User: The target is a four-helix bundle protein from Bacteroidota: MDKFKLEERLIDFAANIILFCNDVDKSYAGNHLVGQIVRSSTSPALNYGEAQSAESKKDFVHKMGICLKELRETLNCLKIIEKAKLILNPELVTTLKKEANELISIFVSSLKTAKTNSEIKNR

The starting nanobody, numbered sequentially, is: EVQLVESGGGVVQPGRSLRLSCAASGFTLSNYAMHWVRQAPGKGLEWIGNINYRGGTNYNPSLKSLVTISRDDSTNTLYLQMNSLRAEDTAIYYCARGRLFISLRASDPEGLDSWGKGTLVTVSS

Predicted complex (target, then binder):
Amino acid sequence: MDKFKLEERLIDFAANIILFCNDVDKSYAGNHLVGQIVRSSTSPALNYGEAQSAESKKDFVHKMGICLKELRETLNCLKIIEKAKLILNPELVTTLKKEANELISIFVSSLKTAKTNSEIKNR
Amino acid sequence: EVQLVESGGGVVQPGRSLRLSCAASGFTLSNYAMHWVRQAPGKGLEWIGNINYRGGTNYNPSLKSLVTISRDDSTNTLYLQMNSLRAEDTAIYYCARGRLFISLRASDPEGLDSWGKGTLVTVSS
């Protein structure tokens, strides 16, 4: 997937999470989890954009690592919302978890390649 | 198993209207962004439009006055209404499922995770 298409995919994911949050139970726990997931789901698009302008390979790897960490946090927030039954339509959570896992896989693969190349060249 | 089956294609005269159907099984159609895409002979894929979670629609600007996308949640069926058909509307028409329940713009074909087999529409005198 080219970098422009991946950035758009991250933006779409964040937008779908924000819309999903309207359907989360408005309890204290629901509102708290919404705050966390909005932050963690929007961060990957922002950091991926910065990674494309990275000044060094180390800076690129660092920013990509932030994207991966935030995607994993987003996936865990979705699992908590599901387990706590804070959403009435569980298929929405299933759809978002599937996309989160696919994005995690893309970033895991990209980081492995970047770290391997960096270690070879910088050794 | 996710399945999408288009129907309603055939030969139609210019100026006429046609409604295509897409029967979905294995998932709840209204929980996804659902798309129509076409491919004219010898051409690339052209996105027609979509219908999102809760019913919002988006259309290719070049086609928006000619097409309407709708769905029937009780029968899990997606529809494409086409009006004032022209010879250039001859194509294989596909329905496809998006990865997410909202898409606000034209999708790349790579972003659609399940496709129907297509139905041929031929606009001919």

All structures and binding effects here, however plausible, are computed rather than measured.

Binder residue F27, in CDR1, only grazes target E91. Does F27H bind more tightly or more loosely than the starting design?

Expert: Neither; it is predicted to bind about as well. H27 makes no lasting contact, suggesting this side chain contributes little. The starting design remains the incumbent, the best so far and the base for each mutant.

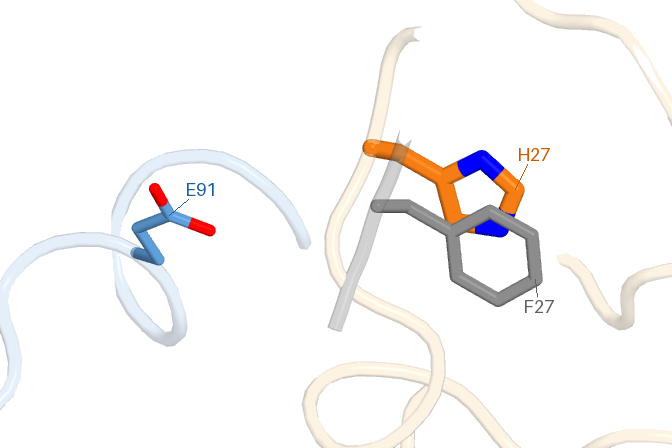
F27H beside target E91, with the old side chain gray, the new one orange and the target blue. Only one of the repeated predictions is pictured each time, with dashes for its possible hydrogen bonds; the discussion ignores those that don't recur across predictions.

User: Report the expected outcome of L29I/N52W/D108S. Of these binder residues, only D108 holds the target, through a salt bridge to K5.

Expert: Likely comparable, so the incumbent stays. I29 and W52 make no steady contact, and S108 just brushes target K5. The bridge seems dispensable here, perhaps because binder E110 also pairs with that lysine.

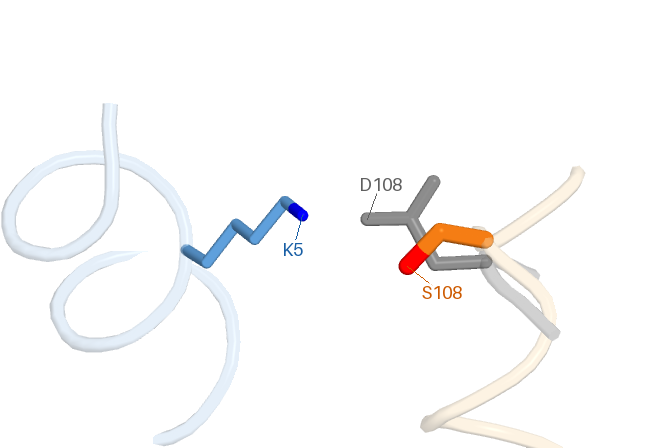
D108S beside target K5.

User: Binder R97 sits near the target's similarly charged K98. Is R97K beneficial, detrimental or neutral?

Expert: Neutral, by prediction, and not kept. K97 no longer approaches target K98, but binder D113 loses its salt bridge there, possibly cancelling any relief from repulsion.

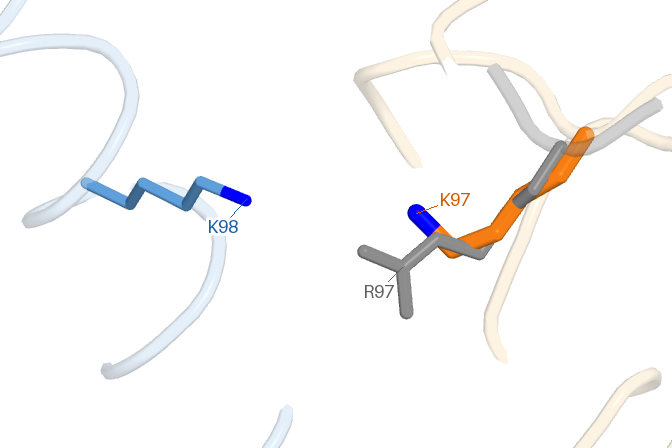
R97K beside target K98.

User: Binder L100, in CDR3, rests against target D12, N16 and E99. What is your verdict on L100S?

Expert: Strongly unfavourable; predicted binding falls sharply. No reliable bound arrangement emerges. Small, polar serine probably cannot fill the space leucine occupies.

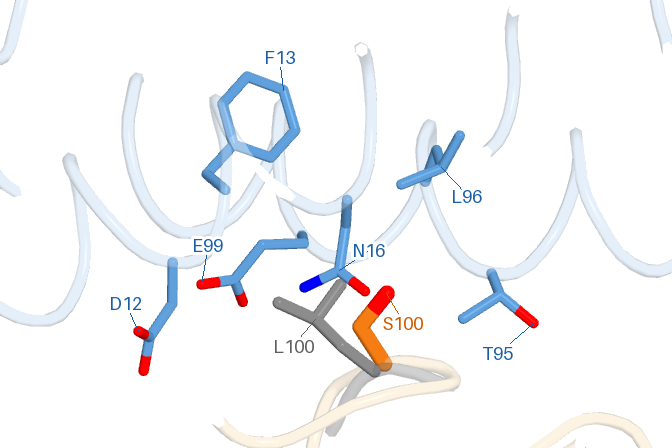
L100S among target D12, F13, N16 and E99.

User: Binder I102 touches target L19, and its backbone hydrogen-bonds to target N16. Does I102V tighten or loosen binding?

Expert: It is predicted to bind more tightly, and becomes the incumbent. The smaller valine keeps both interactions, while binder Y53 loses a hydrogen bond to target D23. These contacts do not explain the gain.

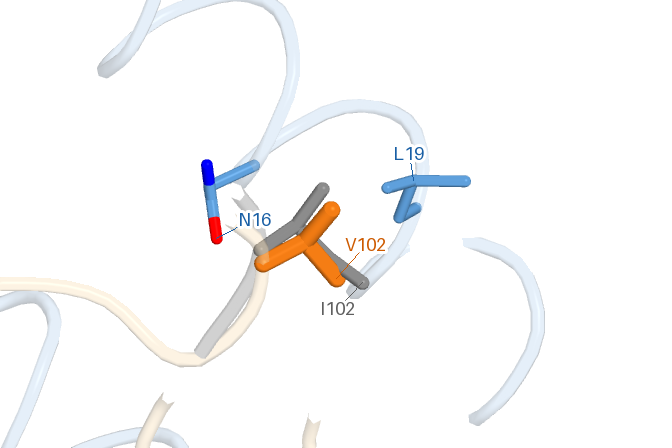
I102V beside target N16 and L19.

User: Binder F101 nestles among target N16, F20, L92, T95 and L96, with a backbone hydrogen bond to that asparagine. What do you expect from F101D?

Expert: Likely severely impaired relative to the incumbent. The mutant cannot be placed with confidence. Aspartate presumably sacrifices the ring's packing and brings a charge into a largely hydrophobic patch.

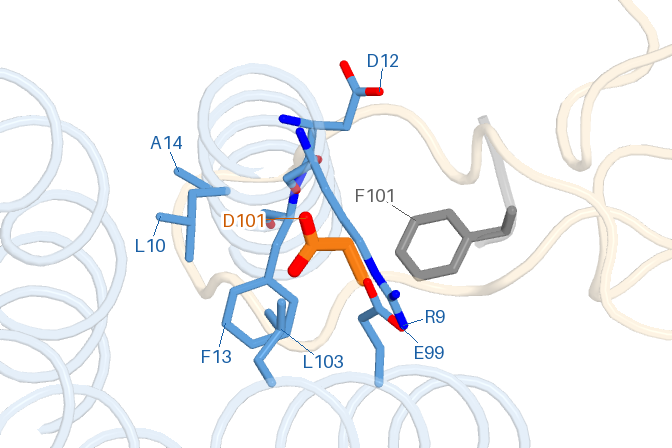
F101D overlaid on the earlier design's pose, with target R9, D12, F13 and E99.

User: In the incumbent, L100 contacts target D12, F13, N16 and E99. Choose a label for L100F.

Expert: Highly detrimental, as modelled. Phenylalanine touches the same residues, so the contacts alone give no explanation. Given the serine result, the site may need leucine's size and branched shape as well as its hydrophobicity.

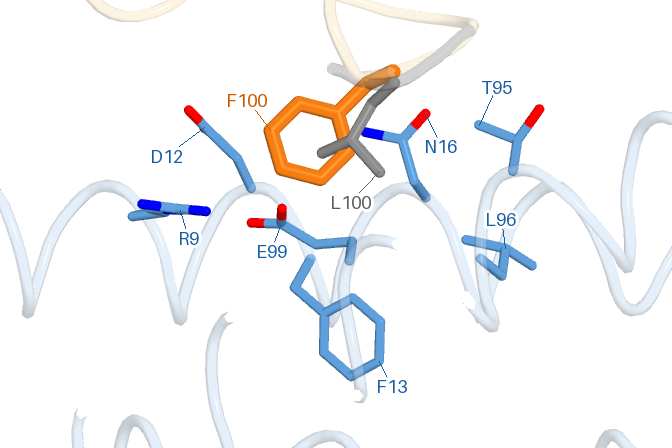
L100F among target D12, F13, N16 and E99.

User: Binder L104, in CDR3, has no stable contact with the target. What verdict does L104F get?

Expert: Favourable; predicted binding goes up. F104 lies against target D12 and A15, so the larger ring probably reaches helix surface that leucine misses. The incumbent now carries I102V/L104F.

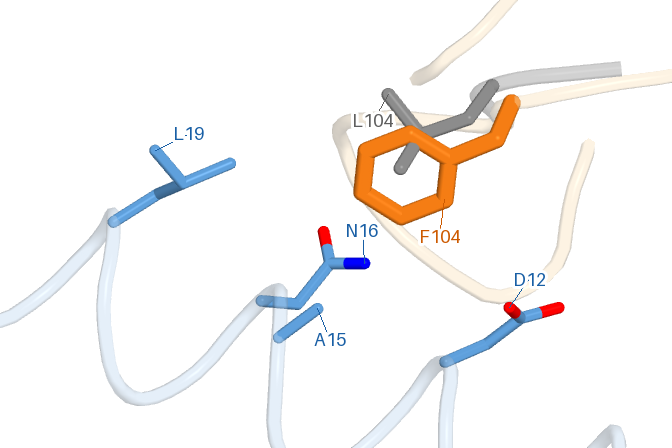
L104F beside target D12, A15, N16 and L19.

User: Binder Y32, in CDR1, leans on target T95. Is Y32N tighter or looser?

Expert: Neither; computed binding is similar, and the incumbent stands. N32 only skims the threonine, while binder R99 gains a salt bridge to target E99. The ring's packing may be minor, or its loss offset.

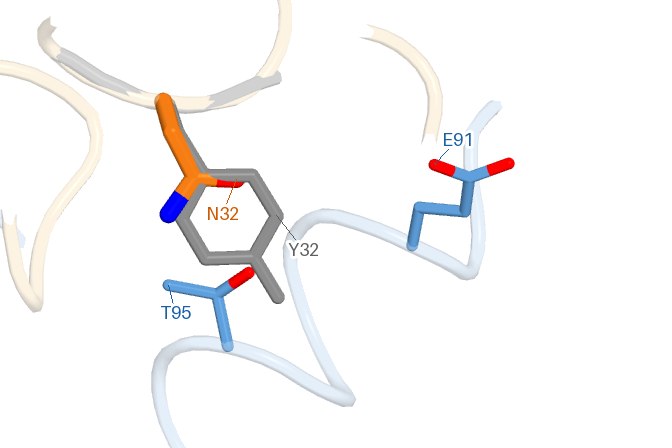
Y32N beside target E91 and T95.

User: Binder R99, in CDR3, lies against target E99 and R9, despite the latter's matching charge. Report the expected outcome of R99Y.

Expert: Likely impaired. Tyrosine touches both residues, but binder D113 now sits near the negative target E102, and binder N31 loses its hold on target N89 and L92. Arginine's charge may suit this acidic neighbourhood on balance.

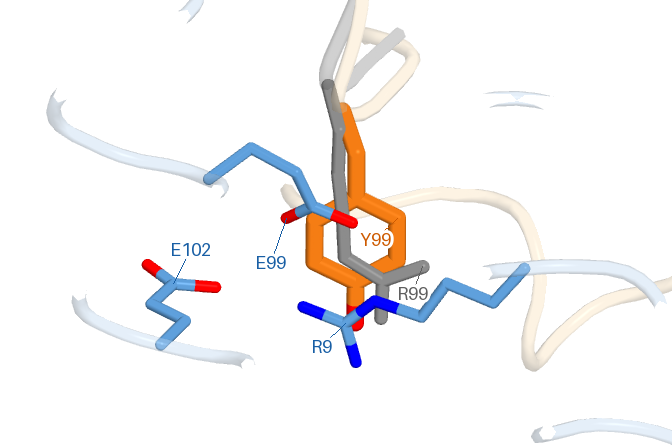
R99Y among target R9, E99 and E102.

User: Binder N31, in CDR1, hydrogen-bonds to target N89 and E91 and touches L92. Which label fits N31K?

Expert: Detrimental, in the prediction. Lysine rests against target E91 but makes neither hydrogen bond. Its long, flexible chain probably fits poorly, despite the complementary charge.

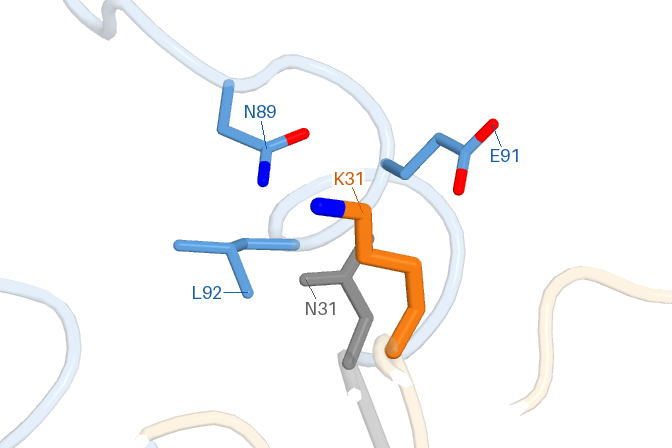
N31K beside target N89, E91 and L92.

User: What is the verdict on N31D/Y53N/R54P? Binder N31 has those same contacts. In CDR2, Y53 touches target L92 and hydrogen-bonds to target D23, with which binder R54 forms a salt bridge.

Expert: Very unfavourable; modelled binding drops steeply. D31 puts negative charge beside target E91, while N53 and P54 lose contact. Repulsion and lost polar bonds are plausible causes, though no single mutation can be blamed.

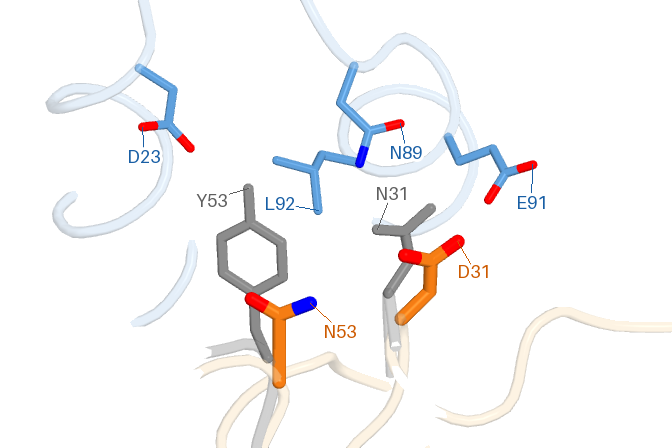
N31D and Y53N with target D23, N89, E91 and L92.

User: Binder L100 still contacts target D12, F13, N16 and E99. With V102 and F104 present, does L100S bind more tightly or more loosely?

Expert: More loosely than the incumbent, by prediction. Serine hydrogen-bonds to target N16 but gives up the other contacts, and binder F101 loses its backbone bond to that asparagine. One polar bond apparently cannot replace leucine's packing.

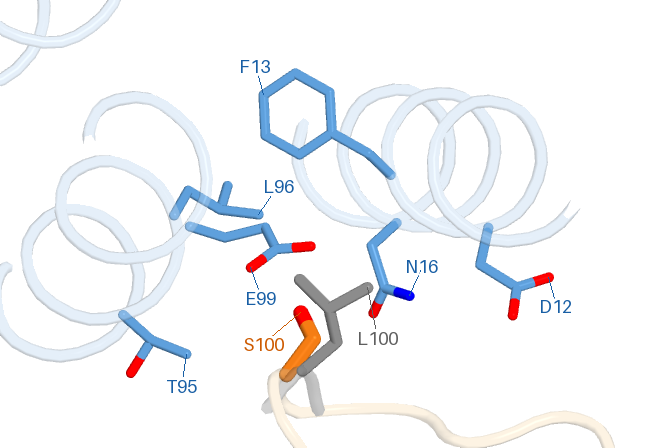
L100S with target D12, F13, N16 and E99.

User: What is expected of R99V/R105T/D113E? Binder R99 adjoins target R9 and E99, binder R105 grazes target E8, and binder D113 pairs with target K98.

Expert: Likely greatly impaired. There is no trustworthy pose from which to read contacts. Losing R99 may contribute, as the tyrosine mutant suggests, but the three effects cannot be separated.

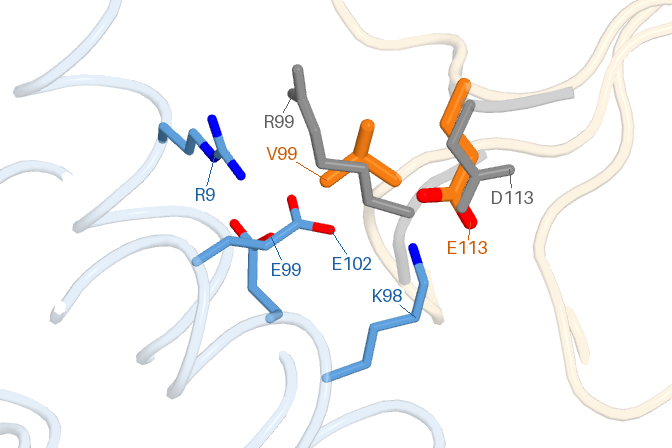
R99V and D113E overlaid on the earlier design's pose, with target R9, K98, E99 and E102.

User: Binder N31 bonds to target N89 and E91 and touches L92. Is N31Y beneficial, detrimental or neutral?

Expert: Predicted neutral, so N31 stays. Tyrosine keeps the hydrogen bond to target N89 and lies against all three residues, which may compensate for the lost bond to E91.

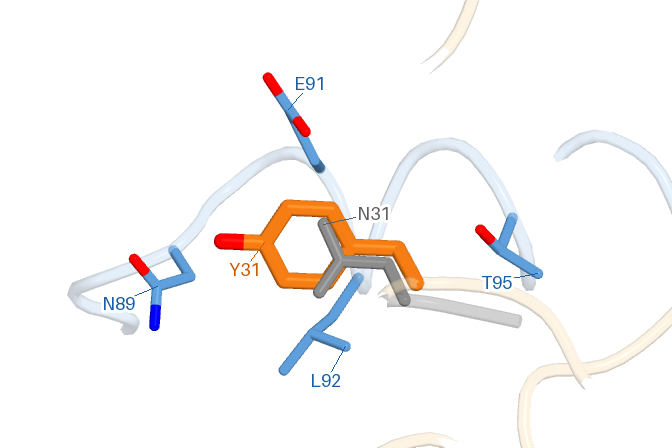
N31Y beside target N89, E91, L92 and T95.

User: Give a verdict on N31S/L100K/E110W. Binder N31 meets target N89, E91 and L92; binder L100 meets target D12, F13, N16 and E99; binder E110 forms a salt bridge with target K5.

Expert: Strongly unfavourable; computed binding goes far down. The mutant's placement is uncertain. Given the other replacements of L100, lysine there is a reasonable suspect, but it is not tested alone.

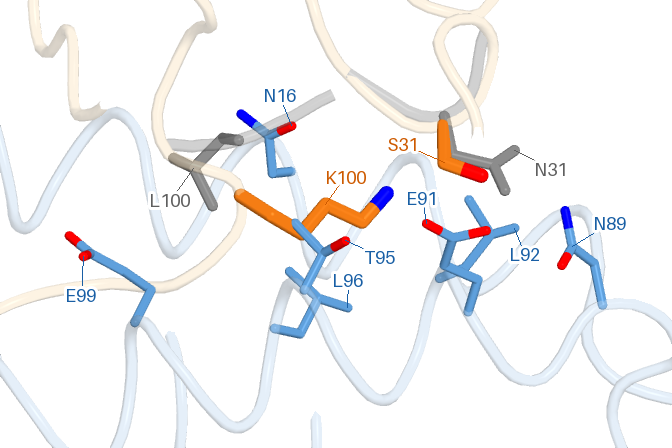
L100K and N31S overlaid on the earlier design's pose, with target N16, N89, E91 and E99.

User: Binder T28 hydrogen-bonds to target E91, while G55 in CDR2 and G111 in CDR3 make no steady contact. Is T28H/G55D/G111F tighter or looser?

Expert: Tighter, as predicted, and all three mutations join the incumbent. H28 trades the hydrogen bond for packing against target E91, D55 stays out of contact, and F111 settles against target K5 and E8. The ring may help by covering their hydrocarbon stems, though its share is not isolated.

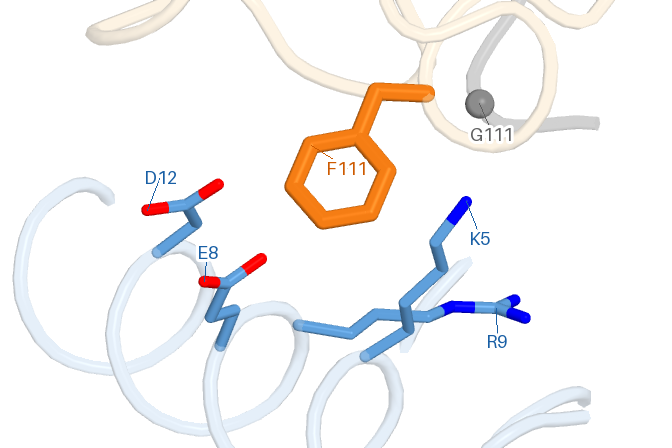
G111F beside target K5, E8, R9 and D12.

User: Binder R99 now forms a salt bridge with target E102, besides touching R9 and E99. Report the expected outcome of R99N.

Expert: Likely much impaired, so R99 stays. The binder shifts, its new asparagine scarcely reaches target N16, and its N31 loses both hydrogen bonds. Arginine's reach and charge probably help hold the nanobody in position.

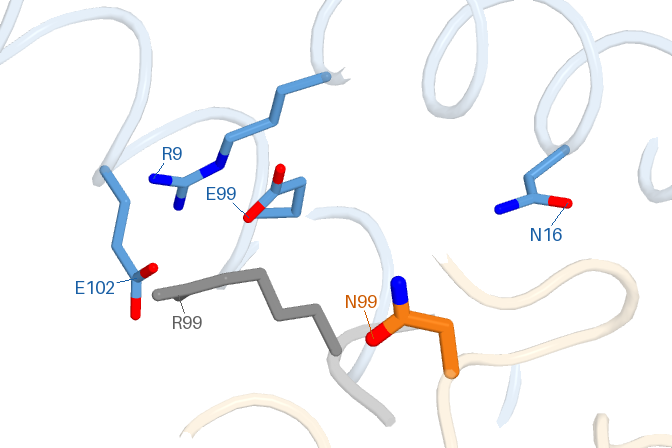
R99N with target R9, N16, E99 and E102.

User: Which design is best overall, and what does this target want from a binder?

Expert: The best is T28H/G55D/I102V/L104F/G111F, predicted to bind far better than the start, with a moderately confident interface.

Its sequence is: EVQLVESGGGVVQPGRSLRLSCAASGFHLSNYAMHWVRQAPGKGLEWIGNINYRDGTNYNPSLKSLVTISRDDSTNTLYLQMNSLRAEDTAIYYCARGRLFVSFRASDPEFLDSWGKGTLVTVSS

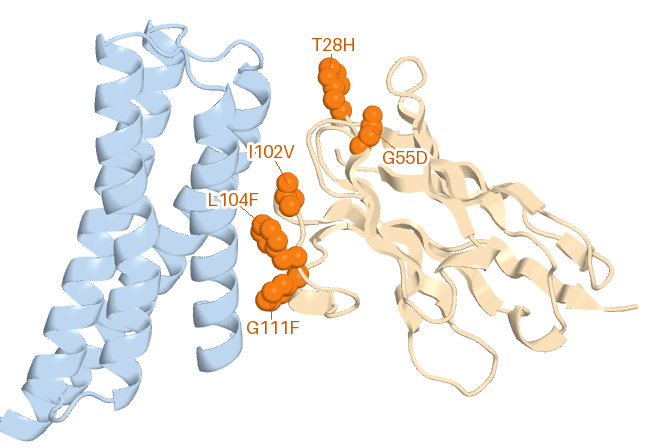
The final complex, with the target pale blue, the binder pale orange and side chains that differ from the start as orange spheres.

The predictions favour a hydrophobic CDR3 core laid against the target's helices. That means leucine at binder position 100, phenylalanine at 101 against target F20, L92 and L96, valine at 102 beside target L19, and phenylalanine at 104 over target D12 and A15. Backbone hydrogen bonds from this loop hold target N16. Binder F111 extends the packing, though it is supported only together with H28 and D55.

Around that core, they favour binder R99 near target E99 and E102, and asparagine or tyrosine at binder position 31 to hydrogen-bond with target N89. Binder Y53 and R54 seem worth keeping against target D23, on the evidence of one combined mutant. Binder positions 27, 32, 97 and 108 tolerate the substitutions tried.

The changes to avoid in the binder are serine or a bulky ring at 100, an acid at 101, lysine at 31, and loss of the arginine at 99, even though a like charge sits beside it.